The target is a MalT-like TPR region domain-containing protein from Methanomassiliicoccales. Its binding site spans several helices and nearby loops, mixing hydrophobic patches with polar and charged side chains.

Target sequence: MAETSIGLRSVKDAEECLGKLAGIGSRHALEVRSQILVLQKRYEEAATIAERAMEEVGGPLPAEIAAEAHASIGNLEKARELCDIAANETLRTLDGAWIDRIFCTRARIAFAEKDTAATMDNLEKAWQSAPEGRRPAYRHMIDAVSEGTDPGFQAL

The starting design, a helical minibinder of 66 residues: SKSPREILEENLKKANKRYEEVNRRFEAAYESGDSEAVRKLLKELFILNRIIHIIIMLLFALDEAS

Predicted structure:
């Protein structure tokens, strides 16, 4: 209930600001739109918009958003390709801000493929690279995989 | 009356505060072994993290536009 109210208002306010920024041609508009679409669970639309942002803006973020969207739909092969693109963009641009999310998405893909070793390896890398606020979630996901319980990837 | 920046900064403060509240509950649920609460709270943490990131990107974009 409270989660829904705060999220809906924040998304509405974000969409209003996005409309103004899109109208003046902000280079961030497609990236923000695609992330809002992920929040709304509109994954096919999010992937389409994120892939446009890959072409128009570049960098690791739009590829990572597209990978998350495709993983959520079950397009695991495409999601893996997009994670690789995002990782290469991280190296090319030296923008490491998104690397923990890339590893988390790789872990999600590996988990769906029932590859426990790859799931654990990628979750540990996500945890190591994560900002402090996200580290507890990755640690609990590691513990869940180790114990054979649901790590909660579908909660994304 | 409120500018887009003021609205976003207010929402960021609220989302950060909520994130800290949910994170404390997440840790407590994990320690108590309440698997259903852990899943629910983890979902909320990921949603809040994405909202916070969207707001930060919008604030950055407003700075670039000014």
């Amino acid at each position: 209930m409270a989660e829904t109210s705060i999220g809906l208002r924040s998304v509405k306010d974000a969409e209003e600001c996005l409309g103004k920024l899109a109208g003046i041609g902000s280079r961030h508009a497609l990236e923000v739109r695609s992330q809002i679409l992920v929040l709304q669970k509109r994954y096919e639309e999010a992937a389409t918009i994120a892939e446009r942002a890959m072409e128009e803006v570049g960098g690791p973020l739009p590829a990572e958003i597209a990978a998350e969207a495709h993983a959520s739909i079950g397009n695991l092969e495409k999601a893996r390709e997009l994670c690789d693109i995002a990782a290469n963009e991280t190296l090319r641009t030296l923008d490491g801000a998104w690397i923990d999310r890339i590893f988390c998405t790789r872990a999600r893909i590996a988990f769906a493929e029932k590859d426990t070793a790859a799931t654990m390896d990628n979750l540990e890398k996500a945890w190591q690279s994560a900002p402090e606020g996200r580290r507890p979630a990755y640690r609990h996901m590691i513990d869940a995989v180790s114990e054979g319980t649901d790590p909660g990837f579908q909660a994304l | 009356s409120k500018s887009p920046r003021e609205i976003l900064e207010e929402n960021l403060k609220k989302a950060n505060k909520r994130y800290e509240e949910v994170n404390r509950r997440f840790e407590a649920a994990y320690e108590s072994g309440d698997s259903e609460a852990v899943r629910k709270l983890l979902k909320e943490l990921f949603i809040l993290n994405r909202i916070i990131h969207i707001i930060i990107m919008l604030l950055f974009a407003l700075d670039e536009a000014s």

All structures, and all effects on binding, are computed rather than measured. Each mutant is compared with the reference, the best design so far, and substitutions are always in the binder.

## Mutant 1: I7V

The I7V mutant is expected to bind about as well as the reference. On the binder's first helix, valine rests against target Asp13 just as isoleucine does, so the extra carbon seems dispensable. The starting design remains the reference.

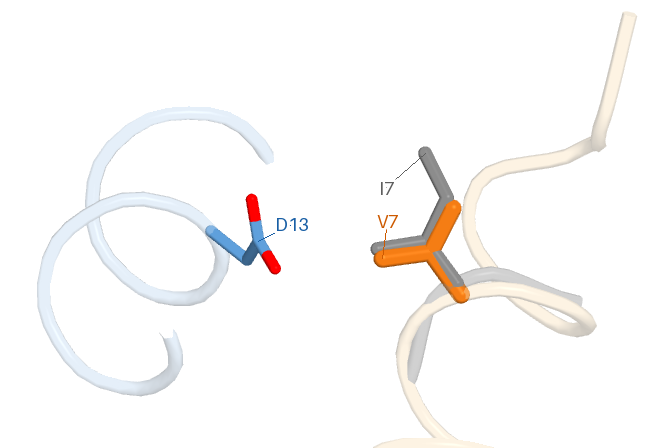
I7V beside target Asp13, with the old side chain in gray, the new one in orange and target residues in blue. These views use one predicted model apiece and draw its polar contacts as dashes; some don't hold up in repeat predictions, and the text doesn't count them.

## Mutant 2: E64N

E64N is predicted to hurt binding badly. Binder Glu64, near the end of the second helix, forms a salt bridge with target Arg27 and a hydrogen bond with His28. Shorter, neutral asparagine finds no steady partner, which probably explains the loss. Glutamate stays.

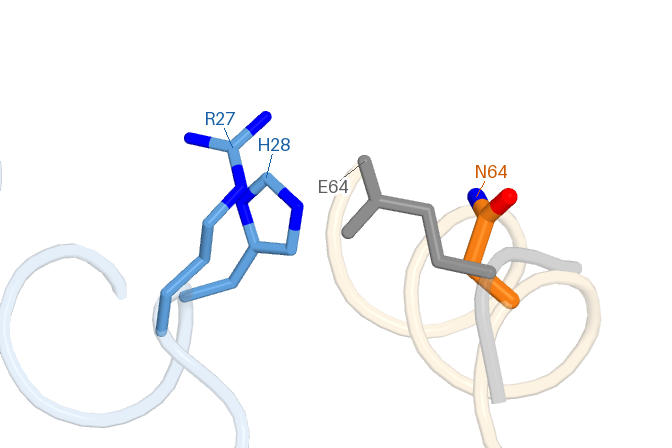
E64N with target Arg27 and His28.

## Mutant 3: Y19W

With Y19W, the modelled interface binds much as before. Binder Tyr19 hydrogen-bonds to the backbone of target Gly133, whereas tryptophan simply leans on that residue. The hydrogen bond from binder Asn49 to target Arg134 also disappears. Packing may offset these losses, but the reference is unchanged.

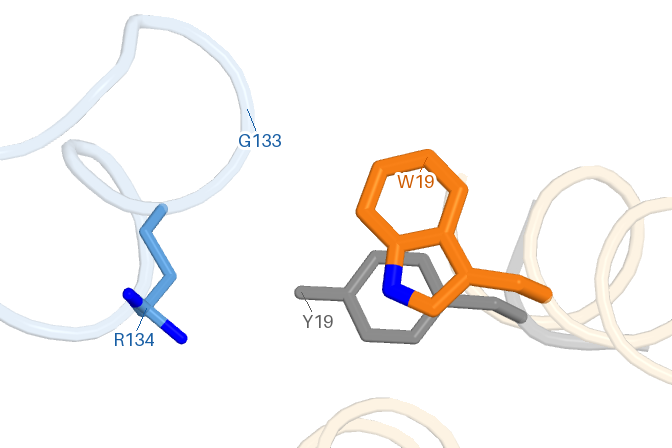
Y19W with target Gly133 and Arg134.

## Mutant 4: N11M/F26N/F60W

The N11M/F26N/F60W mutant's predicted affinity drops sharply. Binder position 11 trades a hydrogen bond to target Asp13 for packing against Asp13 and Cys17. Position 26 gives up aromatic packing on target Pro136, Ala137 and His140 for a hydrogen bond to His140. At position 60, tryptophan meets target His28 as phenylalanine does. No single substitution can be blamed, and all are dropped.

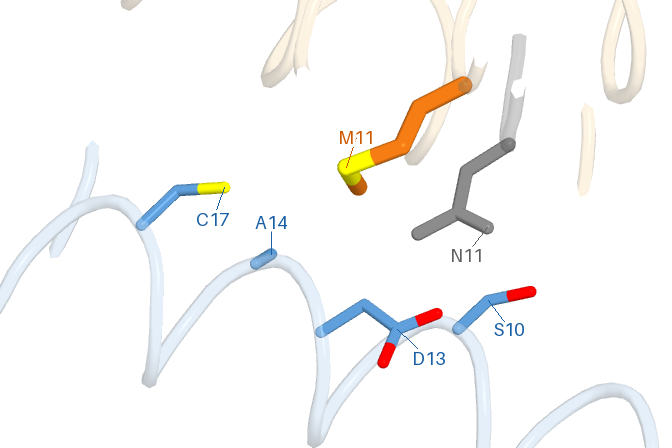
N11M with target Ser10, Asp13, Ala14 and Cys17.

## Mutant 5: H53N

Under H53N, computed binding is essentially unaffected. Binder His53 hydrogen-bonds to target Gln35 and nestles against Leu61 and Trp98, while asparagine only grazes the surface. The contacts do not explain why this costs so little. The reference keeps histidine.

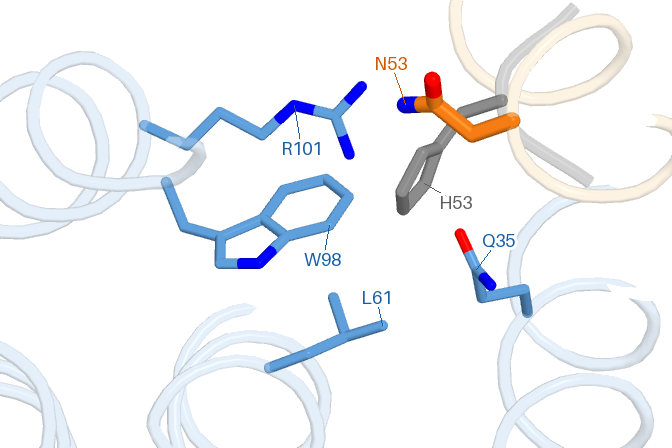
H53N with target Gln35, Leu61, Trp98 and Arg101.

## Mutant 6: F26V/E44S/R50K

The F26V/E44S/R50K mutant is expected to bind less tightly than the reference. Binder Val26 touches target His140 but misses Pro136 and Ala137. Binder Ser44 removes a like charge beside target Glu3. Binder Lys50 hydrogen-bonds to the backbone of target Leu156, but lacks arginine's salt bridge to Glu68 and hydrogen bond to Gln35. Together, the losses may outweigh any relief from repulsion, and the set is discarded.

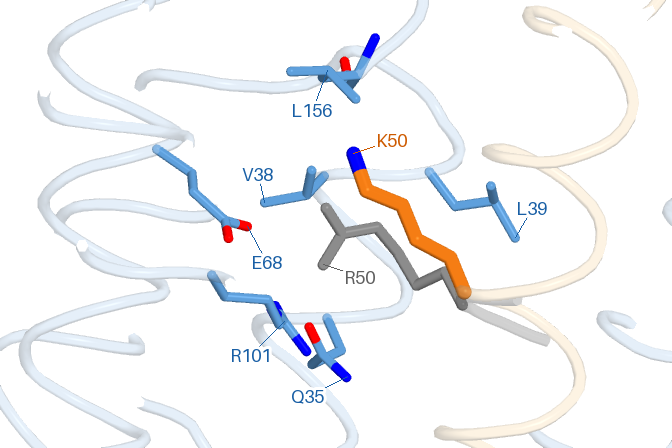
R50K with target Gln35, Val38, Leu39, Glu68, Arg101 and Leu156.

## Mutant 7: P4K/Y19S/I47W

P4K/Y19S/I47W hurts predicted binding. Two marginal binder positions gain contact: Lys4 reaches target Cys17, and Trp47 lies against target Gly7, Val11 and Leu39. However, binder Ser19 loses tyrosine's bond to target Gly133, and binder Asn49 releases target Arg134. The cause is not isolated, but added packing evidently guarantees nothing. None is kept.

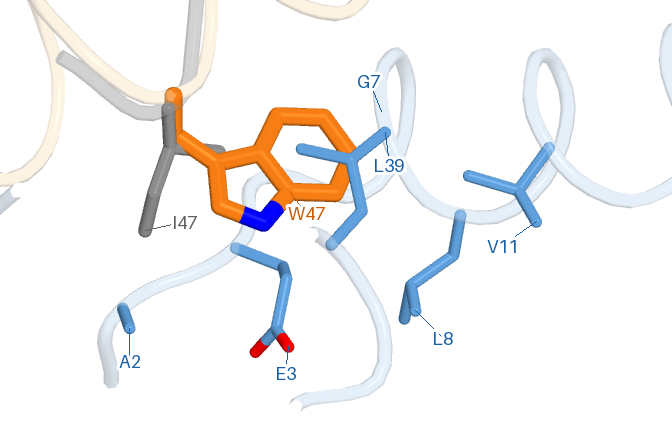
I47W with nearby target residues, including Gly7, Val11 and Leu39.

## Mutant 8: L8K

With L8K, the interface is predicted to bind far worse. Binder Leu8, on the first helix, sits against target Cys17, and a charged lysine plausibly suits that nonpolar contact poorly. The mutant cannot be placed reliably on the target, so its contacts are unknown. Leucine stays.

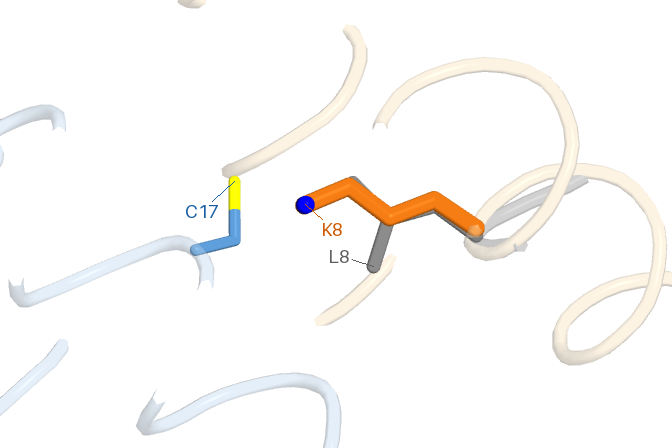
L8K laid onto the earlier design's pose, beside target Cys17.

## Mutant 9: L58S/A65I

The computed affinity of L58S/A65I falls steeply. Binder Leu58 fills a hydrophobic patch of target Ala14, Cys17 and Val32, which small, polar serine hardly reaches. Binder His53 also loses its hydrogen bond to target Gln35. Binder Ile65 adds packing against target Leu21, Ile24 and Ser26, so the missing leucine is the likelier cause, though neither substitution is tested alone. Both are dropped.

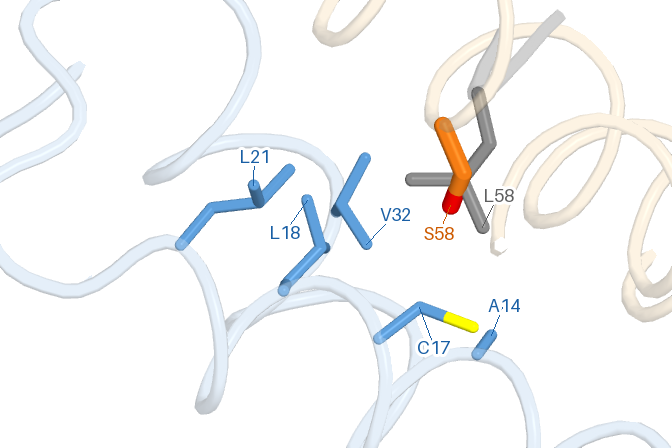
L58S with target Ala14, Cys17, Leu18, Leu21 and Val32.

## Mutant 10: M57L

Under M57L, predicted binding is about the same. Leucine preserves methionine's contacts with target Val32 and Leu61 and gives up Glu31. The two similarly sized hydrophobic residues appear interchangeable here, and the reference is unchanged.

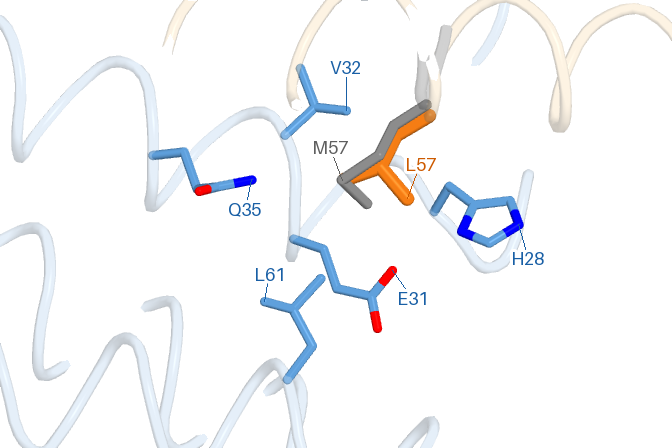
M57L with target His28, Glu31, Val32, Gln35 and Leu61.

## Mutant 11: K43A

The K43A mutant is expected to bind about as tightly as the reference. Alanine removes a positive charge near target Lys41, but also most of the contact with target Ala155. These effects may cancel, or both may be small. Lysine stays.

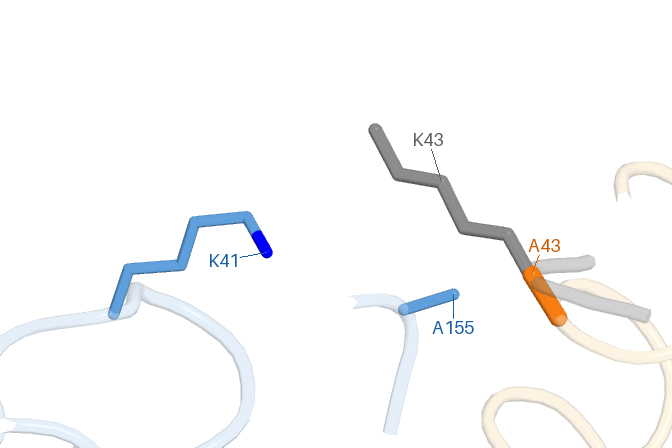
K43A with target Lys41 and Ala155.

## Mutant 12: L62D

L62D is computed to weaken binding. Binder Leu62 covers target Cys17 and Leu21, whereas aspartate retains only Leu21, and neighbouring contacts shift. Placing a charge against this hydrophobic surface is probably costly. The substitution is dropped.

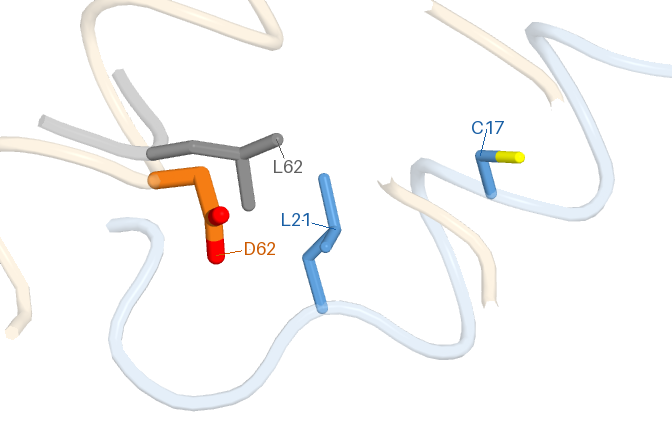
L62D with target Cys17 and Leu21.

## Mutant 13: S35Q/A61M

With S35Q/A61M, the modelled interface binds better. Binder Ala61 touches only target Leu21 and His28, but long, flexible methionine also reaches Leu18, Ile24, Ser26 and Ala29. Nearby, binder Glu64 moves its hydrogen bond from target His28 to Ser26. Binder position 35, previously out of steady contact, merely brushes target His140. Filling the space around position 61 is a plausible explanation, although the two effects are not separated. This mutant becomes the reference.

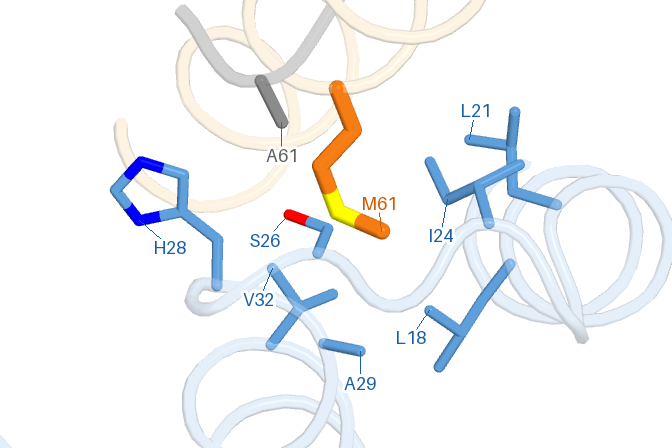
A61M with target Leu18, Leu21, Ile24, Ser26, His28, Ala29 and Val32.

## Mutant 14: M57Q

The M57Q mutant's predicted affinity increases. Binder Met57 lies against target His28, Glu31, Val32 and Leu61, a partly polar neighbourhood. Glutamine still packs against His28 and Val32, while its amide hydrogen-bonds to target His28, Glu31 and Gln35. Since leucine makes little difference in the earlier reference, the gain likely comes from satisfying these polar groups. Gln57 is carried forward.

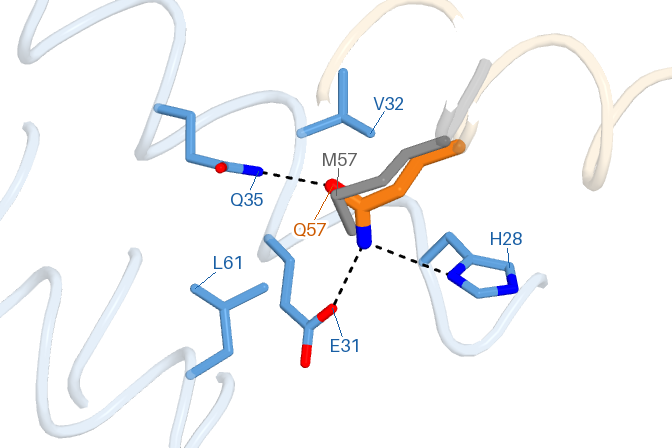
M57Q with target His28, Glu31, Val32, Gln35 and Leu61.

## Mutant 15: Y30R/R39N/L42M

Under Y30R/R39N/L42M, computed binding is better. Where binder Arg39 only skims target Asp150, asparagine hydrogen-bonds to that residue's backbone and to target His140. Binder Met42 keeps leucine's contacts with target Ala137 and Met141 and adds His140 and Gly152. Binder Arg30 gives up tyrosine's packing on target His140 and its hydrogen bond to Asp143. A closer fit to this helix and loop may outweigh that loss. All three enter the reference together.

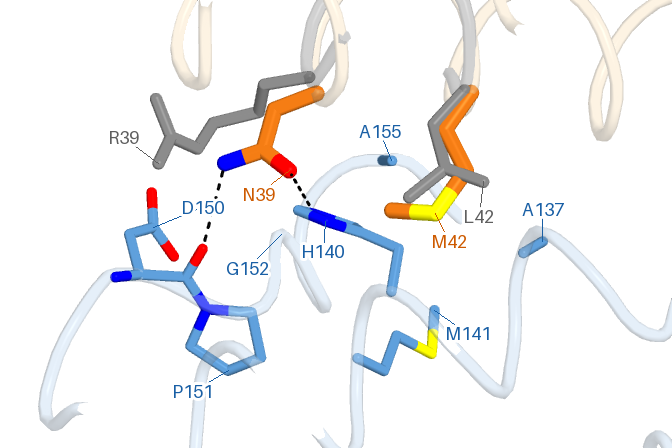
L42M and R39N with target Ala137, His140, Met141, Asp150, Pro151, Gly152 and Ala155.

## Mutant 16: R50S

The R50S mutant is expected to bind about as well as the reference. Serine still touches target Leu39, but loses arginine's hydrogen bond to target Gln35 and its salt bridges to target Glu64 and Glu68. Removing a like charge near target Arg101 may compensate, though the contacts alone would suggest a loss. Arginine stays.

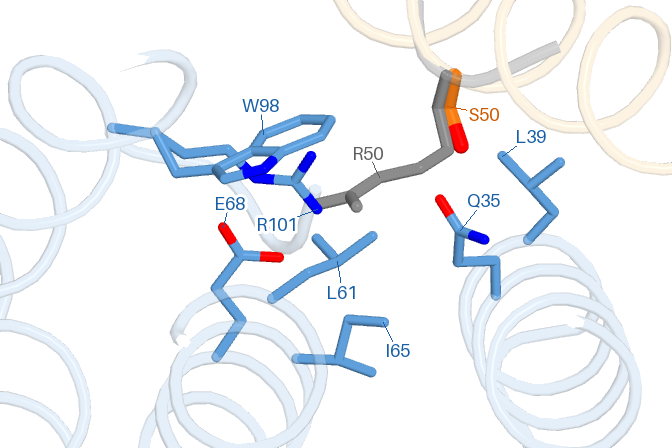
R50S with nearby target residues, including Gln35, Leu39, Glu68 and Arg101.

## What the target wants

The best design is mutant 15, which carries Y30R/S35Q/R39N/L42M/M57Q/A61M. It is predicted to bind far better than the start, and its interface is modelled with confidence.

Final sequence: SKSPREILEENLKKANKRYEEVNRRFEAARESGDQEAVNKLMKELFILNRIIHIIIQLLFMLDEAS

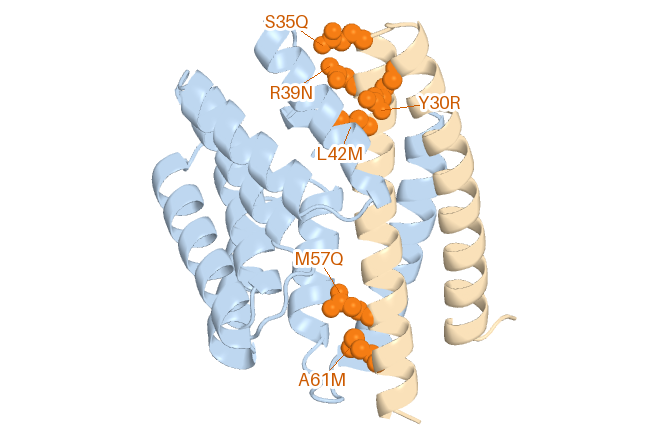
The final complex, with the target in pale blue, the binder in pale orange and side chains that differ from the start as orange spheres.

The predictions favor hydrophobic side chains over the target surface around Cys17, Leu21 and Val32: leucines at binder positions 8, 58 and 62, and methionine at 61. Beside that patch, they favor polar residues with enough reach, namely glutamine at 57 for target His28, Glu31 and Gln35, and glutamate at 64 near target Ser26 and Arg27.

Around target Ala137, His140 and Asp150, the favored combination includes binder Phe26 and Met42 for packing and Asn39 for hydrogen bonds. Support for these, as for positions 58 and 61, comes from grouped substitutions.

Binder positions 7, 19, 43, 50 and 53 tolerate the single substitutions tried, so even a salt bridge can be dispensable. The changes to avoid, by these predictions, are putting charged or small polar residues on the hydrophobic patch and replacing binder Glu64 with a shorter, neutral side chain.